The binder covers a surface built from a helix, neighbouring strands and loops, where hydrophobic and charged side chains mingle. It belongs to our target, a DUF6894 family protein from an unclassified Bradyrhizobium.

Target sequence: MPRFHFDYHEAERVTGDEFGQEMHSVVAAHRMAMIALGEAVRDFTFAARPGTIAIVVRNDGGVLLTVSATVEQTEGETWTKEAAECRGL

Starting binder, a 90-residue minibinder: QIHYFEIFIDEDGTPDVTGELEIDGNSASLSLELSNGKELDFELDLDDRKSFRDIREELYDAYSDDPELAFLIFLAIIRKIRKARRAAAQ

A model of the two together, with the target as the first chain:
């Protein structure tokens, strides 16, 4: 079975997958990457910060695909006013 | 410093793993409580590949009927260790 590696990219930081995992196909590797991405996005709920996380799937020949998610926050006038009033509490 | 974390892989809203991580320089203590009731404890050298291989092997053993879950948990744990180590270095 082919071996795939799943590297996390967050801003300029990379968490490499040294060992990898054998899987039957690129389709299986894509599914696993999407599940891992979902876990990482849920983890953003504890940080409550906008940003991008990506998982790069590679094999011996190089990068096969990248899956990513971006959390964006658009603030309205009311939110900005109330957040400033809660600062220092 | 002790870092508490939860890992959610399944869509049922409950954690697959609850963990504690304490980093002291290049050393760490990691405690995991798995959804199947098993508990795993590790003393790690974060500069030693063997420490990460040991985590991987124990997870595959604990989830022998679901190696994909074991692998996804392993990826999440490595990410949490690396993030906590970077935070401790600052």

All structures and outcomes here are computed predictions, untested by experiment. The binder's first helix lies against the target loop around F19, while its second runs across the target's strands and helix. Each step modifies the parent, meaning the best design so far. Substituted residues are always the binder's, and the partners they touch are the target's.

We begin with E68->D and R86->W. In the second helix, E68 forms a salt bridge with target R31 and touches M32, while R86 lies against R13. Carrying both substitutions, the binder is predicted to interact more strongly, and it becomes the parent. D68 keeps M32 without the bridge, and W86 packs on R13 and V14. Replacing a repulsive positive charge with a broad ring plausibly helps, though the two changes are not separated.

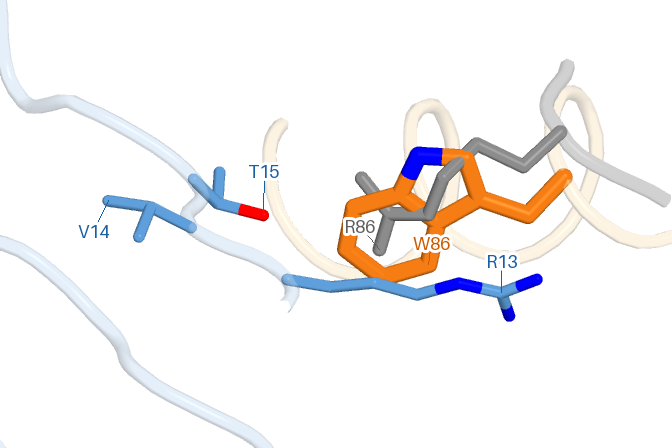
R86->W beside target R13, V14 and T15, with the old side chain gray, the new one orange and target residues blue. Each close-up shows one of several predicted models, with close polar atoms joined by dashes; the text counts only contacts that most of the models share.

Next come Y60->F, L75->G and R79->I. Y60, in the first helix, hydrogen-bonds to target Q21. In the second, L75 packs on F6 and D17, and R79 contacts Y8, T15 and A40 while pairing with E39. If these substitutions are made, predicted binding is far worse. No reliable pose emerges. Glycine removes packing and destabilizes helices, and isoleucine cannot form a salt bridge, so several causes are plausible.

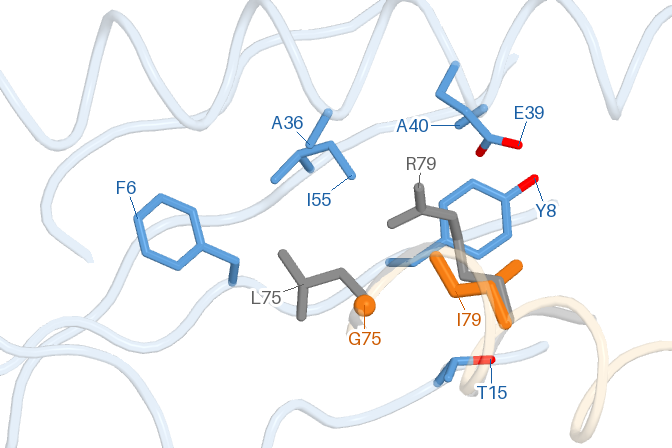
R79->I and L75->G, overlaid on the parent's pose near target F6, Y8 and E39.

Consider E6->V with R49->G. E6, on the first strand, grazes target E39; R49, in the first helix, pairs with E18 and packs on F19. This variant is expected to bind worse. V6 remains marginal and G49 makes no lasting contact, suggesting that the loss lies at the target loop.

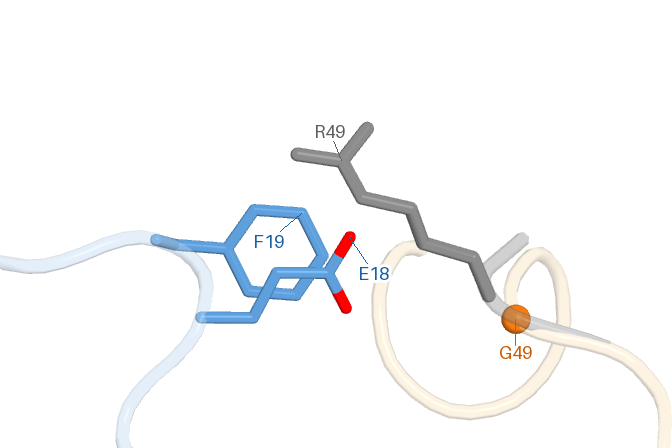
R49->G near target E18 and F19.

Now take L72->Y and R79->A. L72 rests on the target helix at M32, I35 and A36, and R79 holds E39. With this pair, the modelled complex weakens greatly. Its geometry is uncertain, but tyrosine may crowd the helix, while alanine gives up arginine's reach and charge.

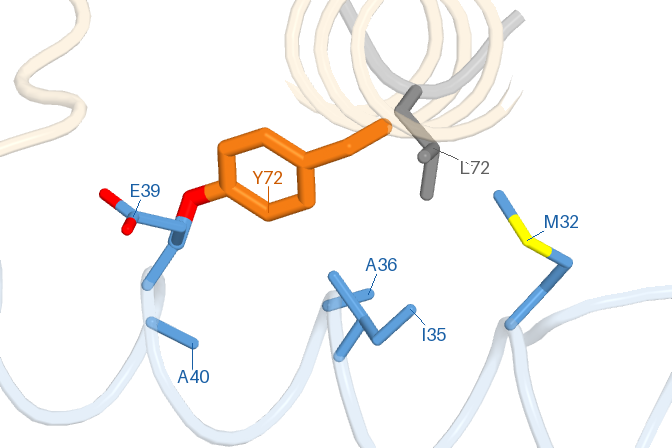
L72->Y near target M32, I35 and A36.

Y60->P and F71->T alter both neighbours of target Q21. From the second helix, F71 also covers F6, D17, G20, M23 and M32. Carrying these changes, the binder forms a weaker predicted interaction than the parent. P60 loses contact, and T71 retains only Q21 and M32. Threonine probably underfills the site, and proline may distort the first helix.

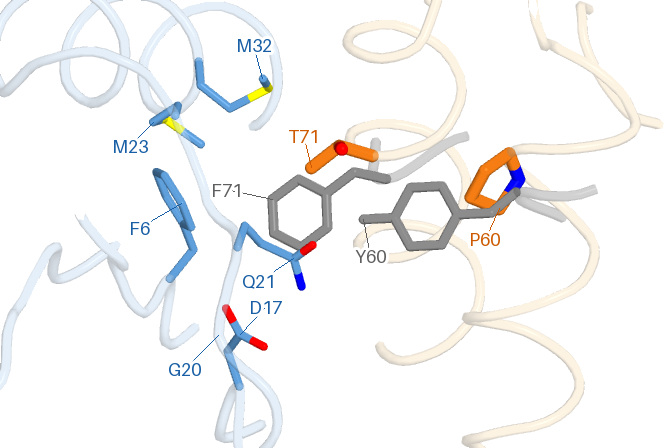
F71->T and Y60->P near target F6, Q21, M23 and M32.

The following step applies Y60->W and R79->K to the partners of target Q21 and E39. If both are made, the binder is expected to bind worse. W60 packs on Q21 without hydrogen bonding. K79 pairs with E39 and D43 but leaves T15, and binder K80 loses its bridge to E39. Conserving ring and charge may not preserve the geometry these contacts need.

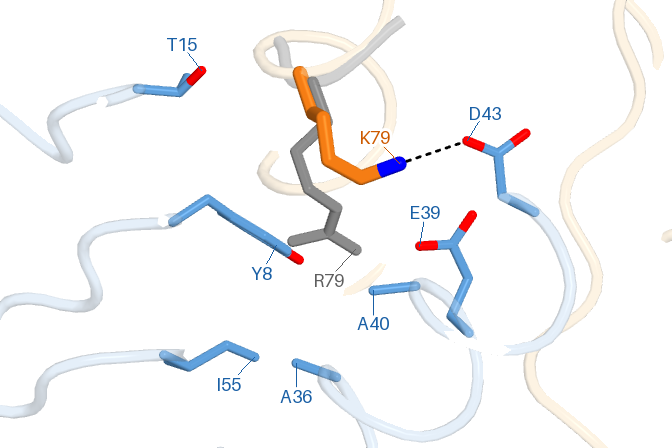
R79->K near target Y8, T15, E39 and D43.

R79->K returns with R53->S and R56->V. Both first-helix arginines pack on target F19, and R56 also hydrogen-bonds to Q21 and the G20 backbone. This variant is predicted to bind far worse. There is no dependable pose to inspect, although shorter side chains could leave F19 uncovered.

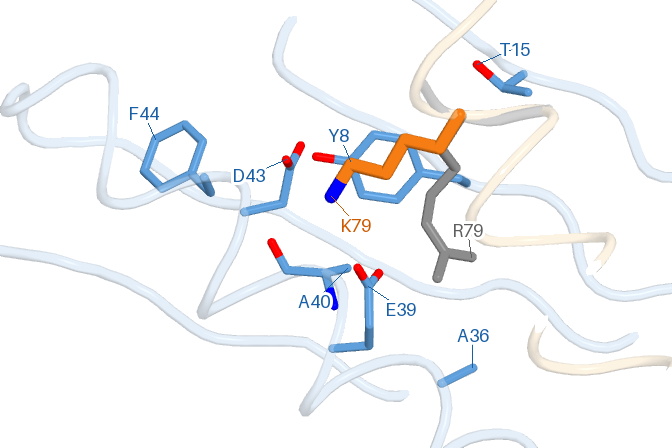
R79->K, overlaid on the parent's pose near target Y8, E39 and D43.

Now we try D12->N, at a loop position with no stable contact, and R56->H, where arginine grips the F19 loop close to the like-charged target R3. With these changes, the modelled complex is about as strong as before, and the parent stays. H56 keeps only F19, while binder D68 gains a hydrogen bond to Q21. Relief of repulsion may offset the lost bonds.

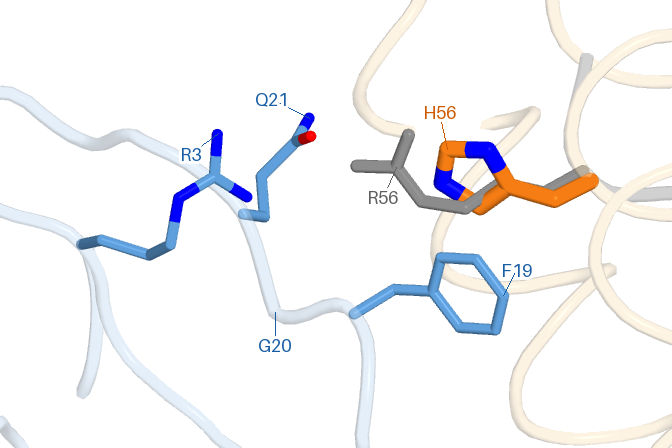
R56->H near target R3, F19, G20 and Q21.

I7->V and R79->E change residues that both contact target E39, the former from the first strand. Carrying them, the binder has a far weaker predicted interaction. V7 still touches E39. E79 keeps Y8 and hydrogen-bonds to T15, but loses the salt bridge and approaches E10. A negative charge among acidic residues is the likely problem.

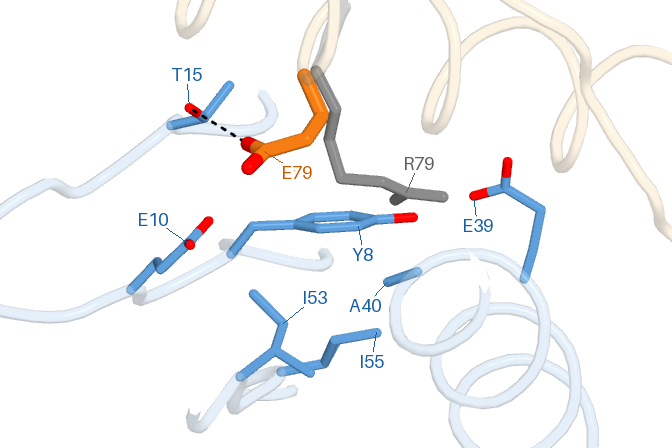
R79->E near target Y8, E10, T15 and E39.

Take R53->L, against target F19, with F71->L, in the patch around F6 and M23. If both are made, computed binding is worse. L53 still packs on F19, but L71 loses D17, G20 and M23. Hydrophobicity alone seems insufficient at 71, where a flat ring covers more surface.

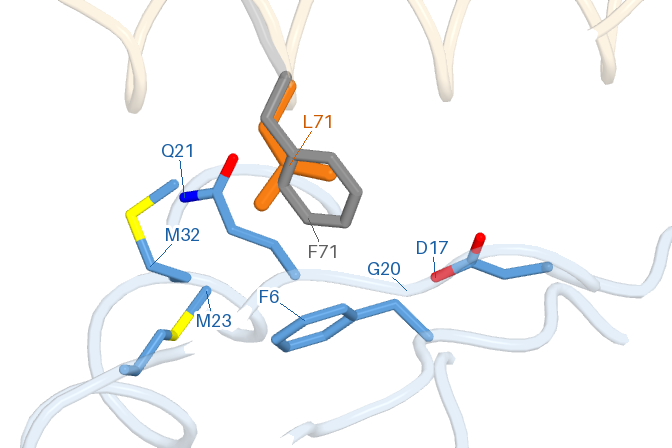
F71->L near target F6, D17, G20 and M23.

Next are F8->L, L72->I and R79->I. F8 packs on target R42 from a loop, L72 lies on the target helix, and R79 spans Y8 to E39. The variant is expected to bind far worse. L8 keeps R42, but I72 loses A36 and I79 retains only Y8. Isoleucine's branching near the backbone may limit reach at both positions, and the bridge from 79 is gone.

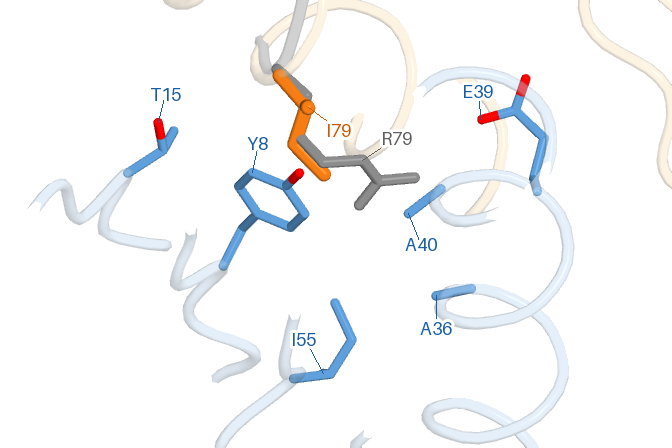
R79->I near target Y8, T15, E39 and A40.

F71->V and R79->K revisit the F6 patch and E39, joined by K83->R, where a second-helix lysine pairs with target D43. With this set, the predicted complex weakens greatly. K79 and R83 both form salt bridges, R83 adding E10, but V71 touches only Q21 and M32. Charge pairs apparently cannot replace the ring's packing.

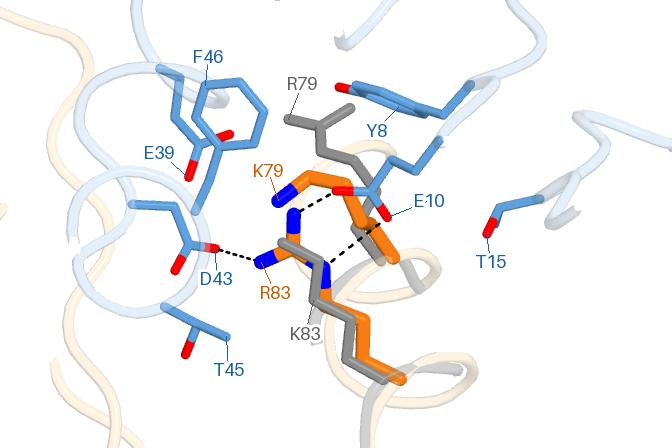
R79->K and K83->R near target E10, E39 and D43.

We now combine I7->V, E39->V and Y60->F. I7 touches target E39, the binder's own E39 sits on a strand without steady contact, and Y60 bonds to Q21. Carrying these, the binder roughly matches the parent in predicted strength and does not replace it. V7 and F60 keep their packing, so the tyrosine hydroxyl looks dispensable. This also points to R79->E as the cause of the earlier loss alongside I7->V.

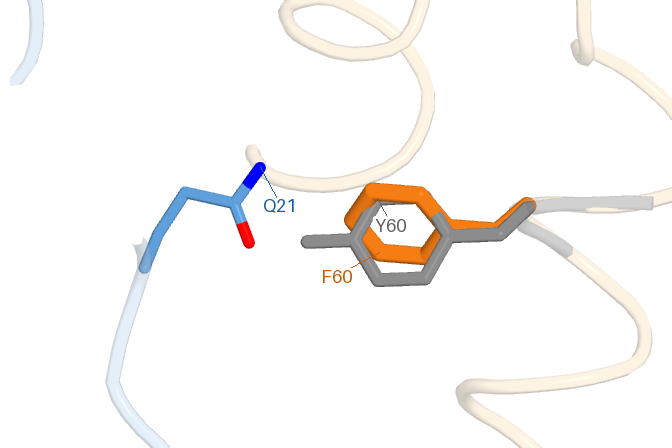
Y60->F beside target Q21.

Consider F52->D, R82->K and K83->M. F52 brushes target F19 from the first helix, R82 packs on T15 from the second, and K83 pairs with D43. If these are made, the binder is predicted to bind worse. D52 makes no contact, K82 keeps T15, and M83 trades its bridge for packing on R13. Binder R49 also releases E18, perhaps because the nearby aspartate disturbs it.

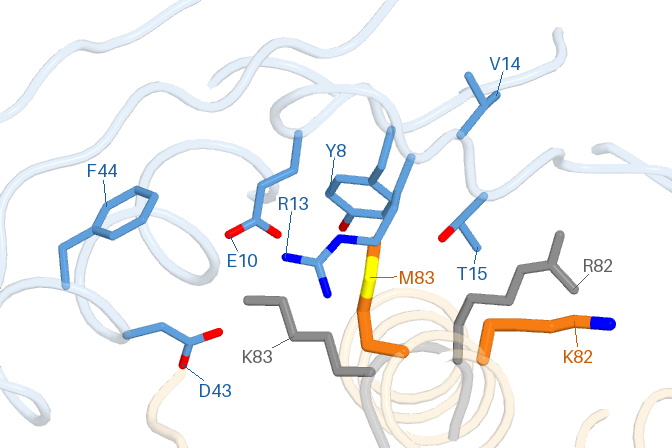
K83->M and R82->K near target R13, T15 and D43.

Then come R49->L, R56->H and K80->I. The arginines flank target F19, and K80, in the second helix, pairs with E39 and D43. This variant is predicted to bind better and becomes the parent. L49 packs on E18 and F19, H56 on F19, and I80 on F46. The binder's first strand also gains contacts, H3 with F46 and F5 with T45. New hydrophobic packing may outweigh the lost salt bridges, though no substitution is tested alone.

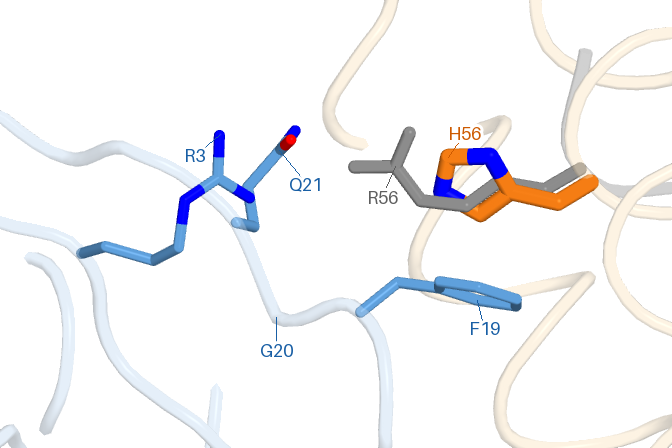
R56->H near target R3, F19, G20 and Q21.

On this parent we try H56->L, against target F19, and Q90->W, at the binder's end, which just reaches R13. With these changes, the modelled complex weakens greatly. No trustworthy pose remains to explain why. Position 56 may need a polar group, or the terminal tryptophan may interfere.

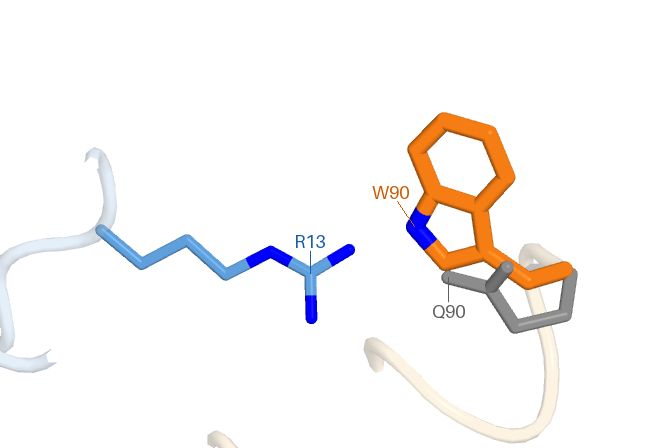
Q90->W, overlaid on the parent's pose near target R13.

L49->I and F74->W alter residues that meet target F19 from the first and second helices. Carrying both, the binder about equals the parent in predicted strength, so the parent stays. I49 keeps only E18, while W74 still packs on F19. The larger ring may compensate for the lost contact.

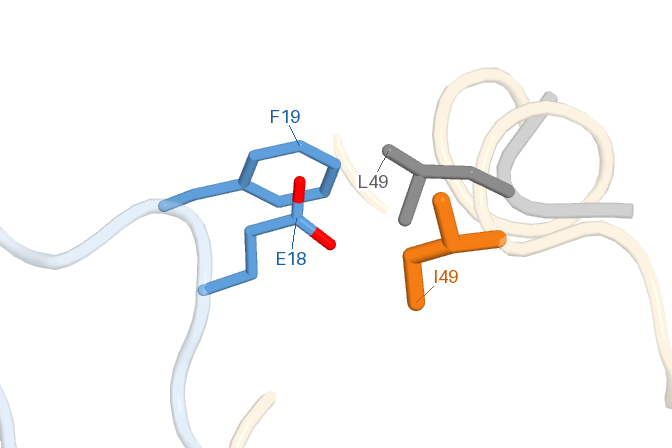
L49->I near target E18 and F19.

Now take F8->L, beside target R42, and L75->F, over F6 and D17. If both are made, expected binding is worse. L8 hydrogen-bonds to R42 through backbone, and F75 reaches F6, Y8, A36 and I55. However, binder L49, D68 and F71 each lose contacts. The ring may wedge its neighbours away, so touching more residues need not mean fitting better.

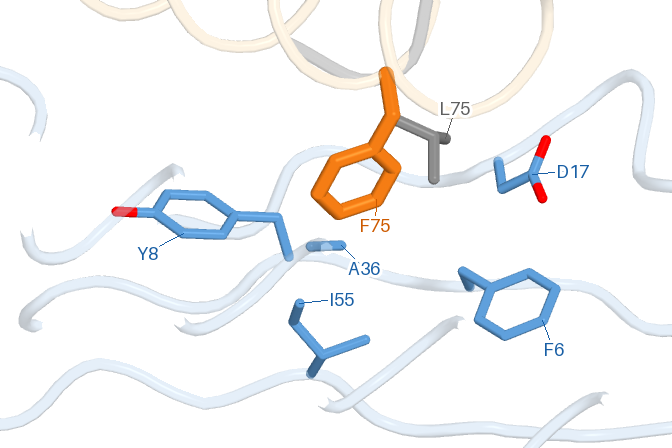
L75->F near target F6, Y8, A36 and I55.

Consider D68->F, F71->W and Q90->H. D68 contacts target Q21 and M32, F71 fills the adjacent patch, and Q90 grazes R13. This variant is predicted to bind far worse. F68 takes over F6, Q21 and M32, W71 moves toward T15 and G16, and H90 makes no steady contact. The binder shifts and its first strand loses contacts, suggesting too much bulk at 68 and 71.

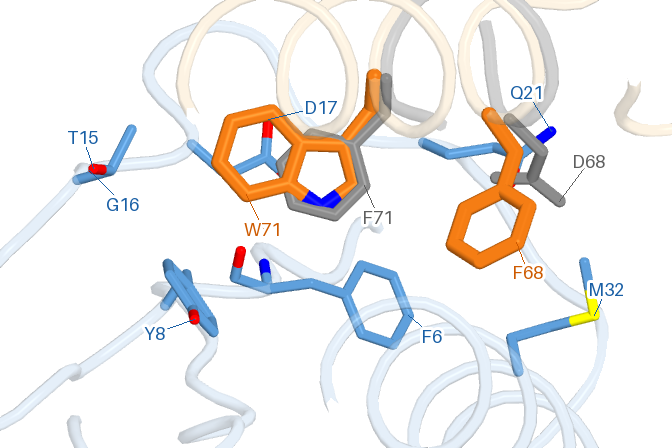
F71->W and D68->F near target F6, T15, Q21 and M32, with the parent overlaid on the new pose.

The best design overall carries R49->L, R56->H, E68->D, K80->I and R86->W. It has a confidently modelled interface and is predicted to bind far better than the start.

Final sequence: QIHYFEIFIDEDGTPDVTGELEIDGNSASLSLELSNGKELDFELDLDDLKSFRDIHEELYDAYSDDPDLAFLIFLAIIRIIRKARWAAAQ

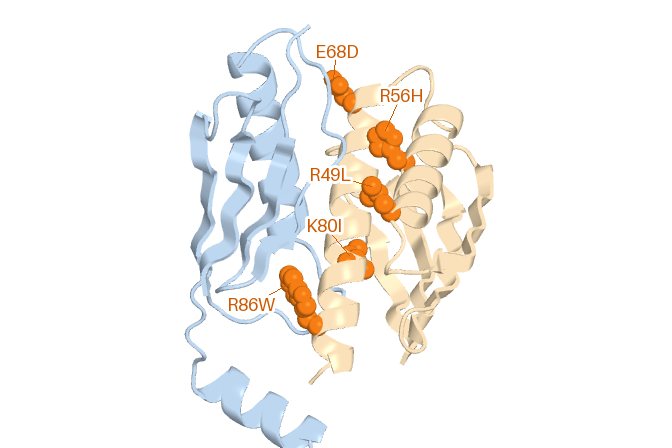
The final complex, with the target pale blue, the binder pale orange and the substituted side chains as orange spheres.

What does this target want? The predictions favor a closely fitted second helix, with phenylalanine at binder position 71 over target F6, M23 and M32, and leucines at 72 and 75. They favor arginine at 79, packing on Y8 and pairing with the acidic E39 and D43. Every variant replacing one of these residues fares worse, although always with other changes present.

Around that core, the predictions favor covering target F19 with binder L49, R53, H56 and an aromatic residue at 74. They also favor isoleucine at 80 against F46, tryptophan at 86 against R13 and V14, and tyrosine or phenylalanine at 60 against Q21. Several peripheral salt bridges appear expendable. The changes to avoid are glycine or proline in the contacting helices, smaller or bulkier side chains in the core, and a neutral or negative residue at 79.